# A nanobody interface with ribosomal RNA large subunit methyltransferase H

The site on this target, ribosomal RNA large subunit methyltransferase H from Epsilonproteobacteria, poses a mixed chemical problem. Nonpolar side chains from helices and a loop lie among basic residues and exposed backbone groups. A binder has to cover the greasy surface while leaving the polar groups either solvated or paired.

Target sequence: MQINIYSIAKKDAKYQALLEELCMQCKQFGVEIKILNLLPQAVLKAQKISSAKAQQSYTQTFLPYIALPTALNLILHPTGHNYDSQSFAKLIESQHIVQFFIGGAFGFEESFVRLGKSVSLSAMTFNHKIAKLVLCEQIYRALSILHSHPYHK

Starting nanobody (VHH) sequence: QWQLVESGGGLVQAGGSLRLSCTASGFTFSDYILGWYRQTAGNEREWVAFIFDERNKFYADSVKGRFTISRDNAKNTVYLQMNSLKPEDTAVYYCAARPPGQFIESYHSPVYWGQGTPVTVSS

In silico complex, binder last:
Amino acid sequence: MQINIYSIAKKDAKYQALLEELCMQCKQFGVEIKILNLLPQAVLKAQKISSAKAQQSYTQTFLPYIALPTALNLILHPTGHNYDSQSFAKLIESQHIVQFFIGGAFGFEESFVRLGKSVSLSAMTFNHKIAKLVLCEQIYRALSILHSHPYHK
Amino acid sequence: QWQLVESGGGLVQAGGSLRLSCTASGFTFSDYILGWYRQTAGNEREWVAFIFDERNKFYADSVKGRFTISRDNAKNTVYLQMNSLKPEDTAVYYCAARPPGQFIESYHSPVYWGQGTPVTVSS
């Protein structure tokens, strides 16, 4: 299984060691996690104009990736479906490629959200760095469930 | 039995125009995200454009301003108007029908593909 995590963000070292540890632990289940932080100049410019322009720039940045026809495309969104650990494991079970999309500070436009399946990590709001770490931990937990690993008790 | 059939491909000089068509049989497009992809030999398919409806159209940066996607639900057809063609637009063009995200229920919601129509742009 390949899992790709795309975010509108600078490359940042703050949680890198924890992210790398979680990604390494997922390899025991035959799962490769790739994290790509995208902050093109068009996004930086659009974010200074308006929330609508920012959202449009996130769409344009992610379109080449969400267009991958063989992937399960999951969009992190506040109104997305809330999974428990068992149902989240079932969601990603038997997938060849899973892709997660984490928007910038202004969120996603509705037309982008329609291109994939909306998922919410929690009713609570997390900053992008913490959200990415939480996502990686939940992926490891889901894989542990699927492989009967004792991490999930 | 469903089928997607592309037409309108061919040989054109750089700076020229072509209009591709894709017609569905055996199902209706009405709820699908329609798109065009292209592929050169030895490479993966590259996304070109999506249309959800007339207000929701998306283009790759490489074709933005030159290509226009449209749909006619009554004719069960999607179009790609390609203007100001360049040699780098040379590829086999595929139409695709993707279910919207609310209907994605795991790997059981496949993308439907056409057979492809070749486009050659000479310099």

All structures and binding effects here are computed estimates that only experiments could confirm. Numbering is sequential along each chain and follows no antibody scheme.

In the starting design, binder I33, W47, F50 and F58 together cover target L63, A67 and L115. Binder Y37 and R98 hydrogen-bond to the backbone of target A67 and I66, respectively, and CDR3 runs alongside target R114, G116 and K117. Each step makes one or more replacements in the running best and is compared with it.

## CDR2 and CDR3 around target R114

Introducing F52E is predicted to lower binding. Binder F52, in CDR2, rests against target R114, and the glutamate keeps that contact while adding a salt bridge. However, the binder shifts, and although it picks up contacts elsewhere, the backbone hydrogen bond between binder G101 and target R114 disappears. An exposed charge pair may be poor compensation for nonpolar contact. The starting design remains the running best.

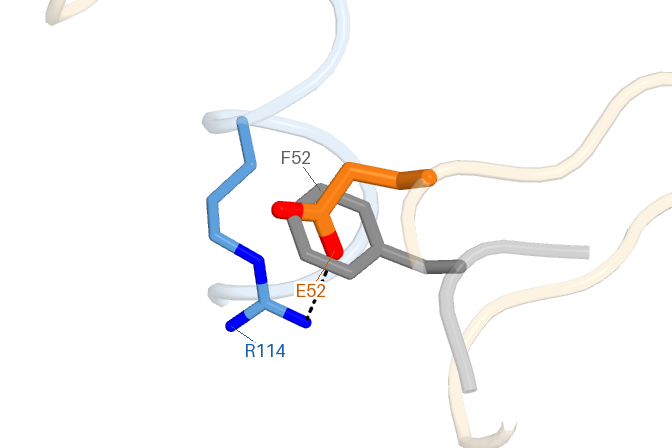
F52E beside target R114, with the old side chain in gray, the new one in orange and the target in blue. Here and below, any dashes link polar atoms that lie close in one sampled model; only those that persist from model to model count as bonds in the text.

With F52S+Y59R+G101Y, the modelled complex seems more loosely bound. Beforehand, binder F52 and G101 both engage target R114, and binder Y59 grazes target Q60. The variant cannot be placed reliably, so its contacts are unknown and no single replacement can be blamed. None is kept.

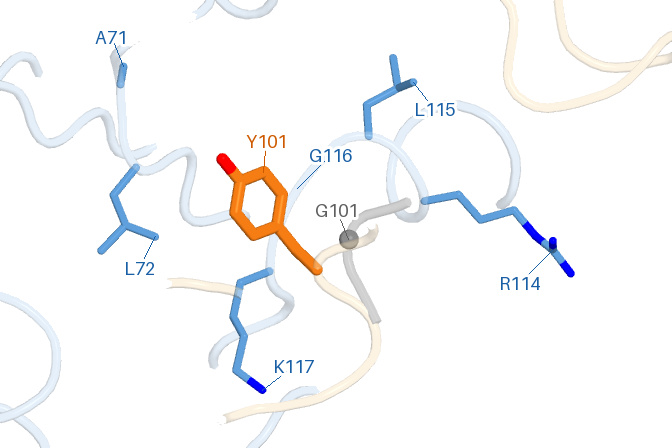
G101Y with target A71, L72 and R114 through K117.

The next step tests G101W alone, and the predicted verdict is a large loss. Again the binder has no dependable placement. Glycine lets a backbone approach closely and adopt unusual angles, so a bulky indole plausibly disrupts the way CDR3 meets the backbone of target R114. Glycine stays.

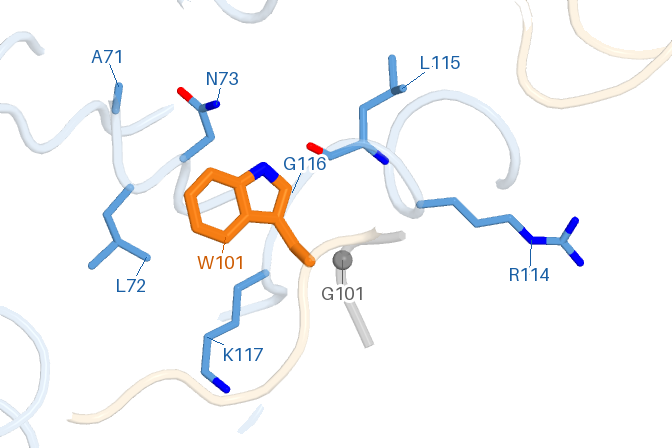
G101W with target A71 through N73 and R114 through K117.

Per the model, binding after F52L moves upward. The leucine keeps the contact with target R114 and also reaches L115, while binder Y37 gains contact with target P69. A compact, branched hydrocarbon appears to fit this helical surface better than a flat ring. F52L is carried forward.

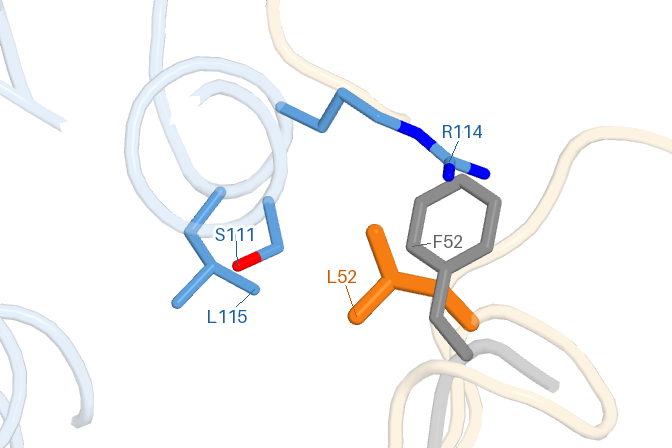
F52L with target S111, R114 and L115.

## CDR3 against the target backbone

Introducing R98L is expected to lower binding sharply. Binder R98 donates a hydrogen bond to the backbone of target I66, whereas leucine makes no lasting contact, and the binder changes position. The long polar side chain probably helps fix the binder's orientation, a job that a shorter hydrocarbon cannot do. R98 is retained.

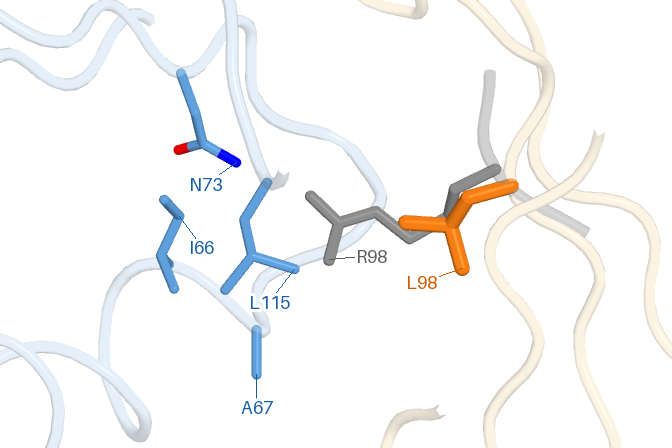
R98L with target I66, A67, N73 and L115.

With G101W, now on the F52L background, the computed complex seems more loosely bound. Here the glycine only skims target R114, G116 and K117. Tryptophan lies against target L72, G116 and K117 and hydrogen-bonds to the L115 backbone, while binder Y107 gains contacts with target L91 and Q95. These additions do not explain the loss, though strain in the loop might. The replacement is dropped.

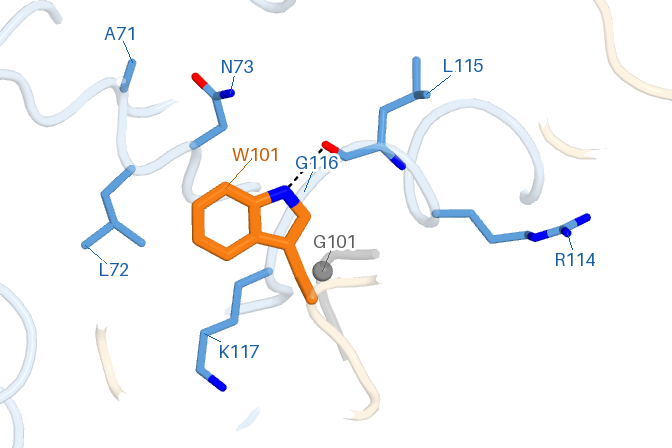
G101W among target A71, L72, N73, L115, G116 and K117.

## CDR2 across the target helices

For F58S, the predicted verdict is a large loss. Binder F58 spans target T59, L63, S111 and L115, but serine reaches only L63. The binder resettles and forms some new contacts, yet its W47 leaves target L63, its L52 leaves target R114, and its D53 loses a salt bridge to that arginine. The ring seems to brace the surrounding interface by bridging the helices, and it stays.

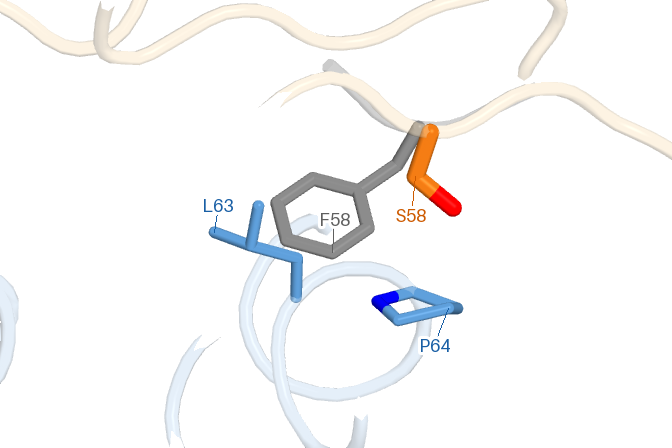
F58S with target L63 and P64, the old binder being laid onto the new pose.

Modelled binding after F58R moves far downward. No trustworthy arrangement emerges, so the new contacts cannot be read. Arginine is large, but its charge would probably sit poorly against target L63 and L115. Together with the serine result, this suggests that the position needs both bulk and nonpolar character. The running best still carries only F52L.

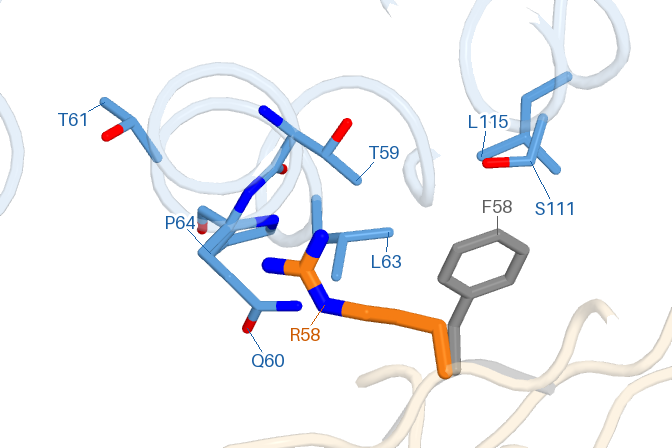
F58R laid onto the earlier design's pose, near target T59, Q60, L63, S111 and L115.

## The CDR2 and CDR3 loops and their margins

Introducing E54D+Q102S+P110L is predicted to raise binding. Binder positions 54 and 110 have no consistent target contact before or after this step, and Q102S gives up only a faint touch on target G116. The contacts do not explain the gain. A change in loop shape or flexibility is possible, but no replacement can be credited individually. All three join the running best.

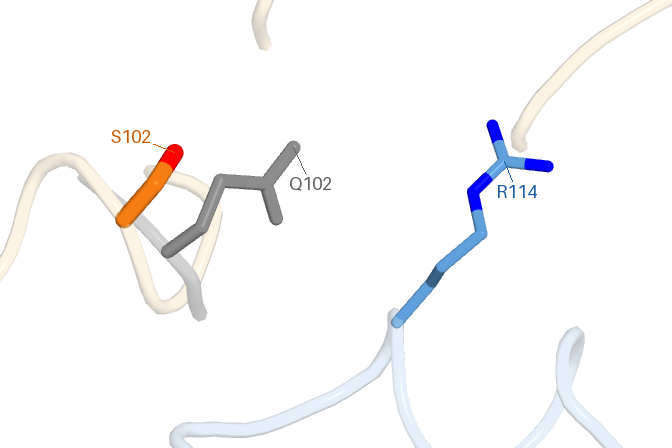
Q102S with target R114.

With L52Y, the modelled complex seems far more loosely bound. Binder L52 now meets target S111, R114 and L115, whereas tyrosine keeps only R114. Binder N56 also loses target S111, although binder V111 gains target P69. Like the original phenylalanine, this ring misses contacts that leucine makes, which supports a preference for a compact aliphatic shape. Leucine is kept.

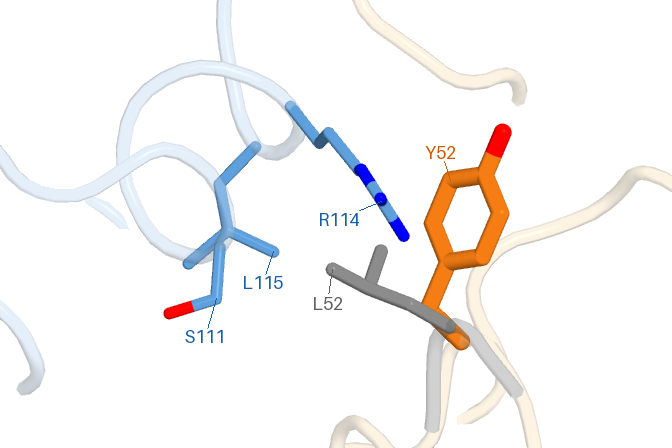
L52Y with target S111, R114 and L115.

The computed verdict on Y107G is a gain. Binder Y107 makes a backbone hydrogen bond to target Q95, while the glycine has no persistent contact. Elsewhere in CDR3, binder G101 gains a backbone hydrogen bond to target K117. Removing the ring may let the loop settle more favorably along the target strand. Y107G is carried forward.

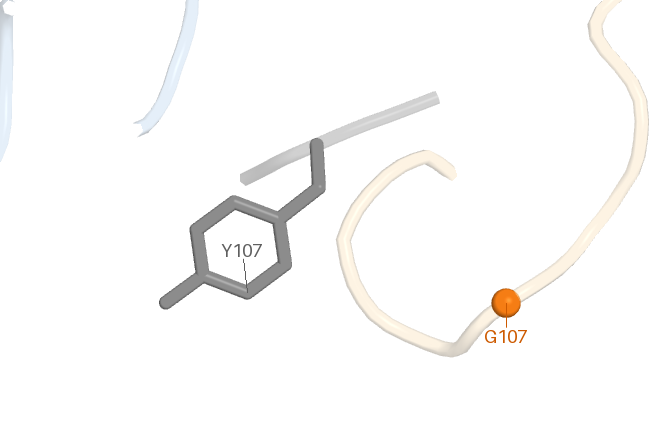
Y107G with the old binder laid onto the new pose and no target residue near enough to draw.

## CDR3 beside target K117 and P69

Per the model, binding after G101E moves downward. The glycine's backbone hydrogen bond to target K117 gives way to glutamate lying against that lysine and bonding to the backbone of target S118. Binder E105 also gains a salt bridge with target K117. As with tryptophan, new contacts may not repay the loss of glycine's backbone freedom. The running best is unchanged.

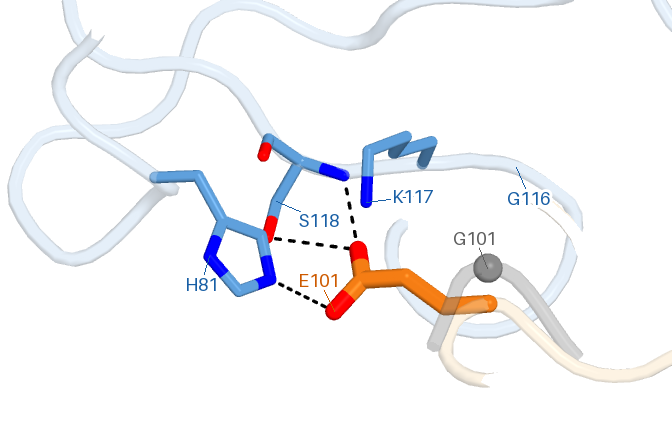
G101E with target H81, G116, K117 and S118.

Introducing N56T+G101Q+V111A is expected to lower binding. At binder position 56, contact with target S111 fades to a light touch on S111 and R114. Binder Q101 trades the bond to target K117 for bonds to the backbone of target A71 and N73 and contact with L72 and G116. Binder A111 meets target P69, which the valine does not hold. Other contacts appear, including a salt bridge from binder D54 to target R114, but binder I104 loses target K117. The effects cannot be separated here, and the set is dropped.

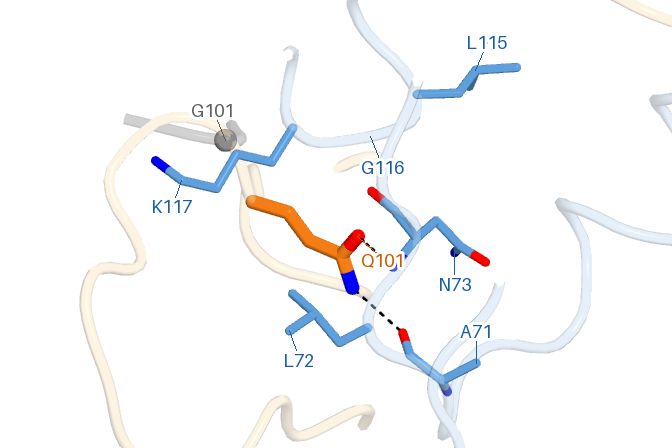
G101Q with target A71 through N73 and L115 through K117.

With V111A alone, the predicted complex seems more loosely bound. Binder V111 has no stable target contact, and alanine only brushes target P69, so the contacts leave the loss unexplained. Valine may support the base of CDR3. This replacement could account for some of the preceding result, and it is not kept.

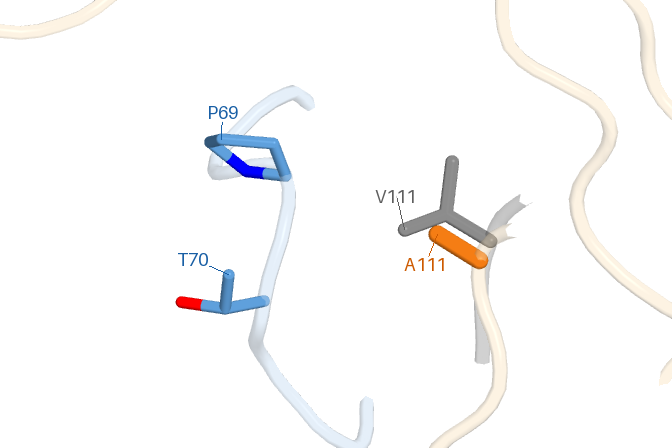
V111A with target P69 and T70.

For E105R, the predicted verdict is roughly neutral. Binder E105 hydrogen-bonds to target Y83 and lies against Y83 and K117. Arginine holds none of these contacts, but binder I104 gains a backbone hydrogen bond to target K117. The changes may offset each other, or the glutamate's contacts may be worth little. E105 remains.

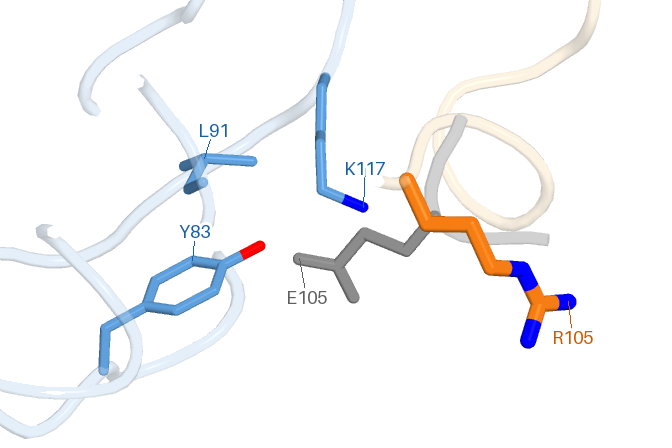
E105R with target Y83, L91 and K117.

## The whole interface

The overall best design carries F52L+E54D+Q102S+Y107G+P110L. It is predicted to bind far better than the starting design, and its interface is modelled with confidence.

Final sequence: QWQLVESGGGLVQAGGSLRLSCTASGFTFSDYILGWYRQTAGNEREWVAFILDDRNKFYADSVKGRFTISRDNAKNTVYLQMNSLKPEDTAVYYCAARPPGSFIESGHSLVYWGQGTPVTVSS

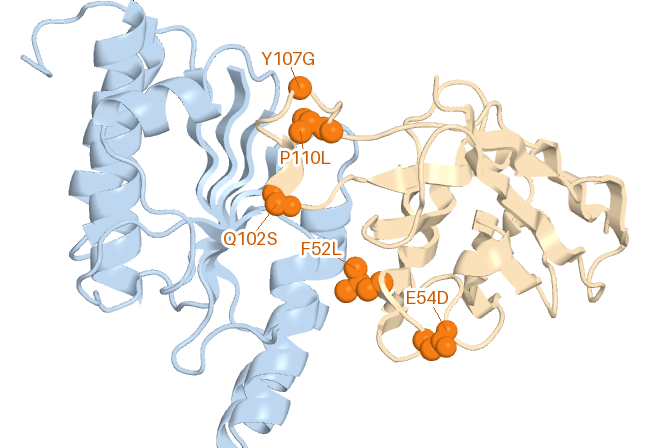
The whole final complex, with the target in pale blue, the binder in pale orange and the side chains that differ from the start as orange spheres.

The predictions favor a nonpolar core over target L63, A67 and L115. Binder position 58 does best with a large hydrophobic ring, and position 52 with leucine instead of an aromatic or acidic residue. Binder I33, Y37, W47, F50 and W113 complete the cover out to target P69, although none is varied here.

Around that core, the predictions favor binder R98 as a long hydrogen-bond donor, which in the final design reaches the backbone of target I66 and L115, while binder D53 pairs with target R114. CDR3 fares best with glycine at 101 and 107 and valine at 111, and position 105 tolerates a charge reversal. Binder D54, S102 and L110 are supported only as a group, even though L110 ends up against target A71 and L72.

The replacements to avoid are small or charged residues at binder position 58, removal of the donor at 98, and large side chains at 101. Extra contacts and salt bridges are an unreliable guide at this site, since several variants gain them and are still predicted to bind less well.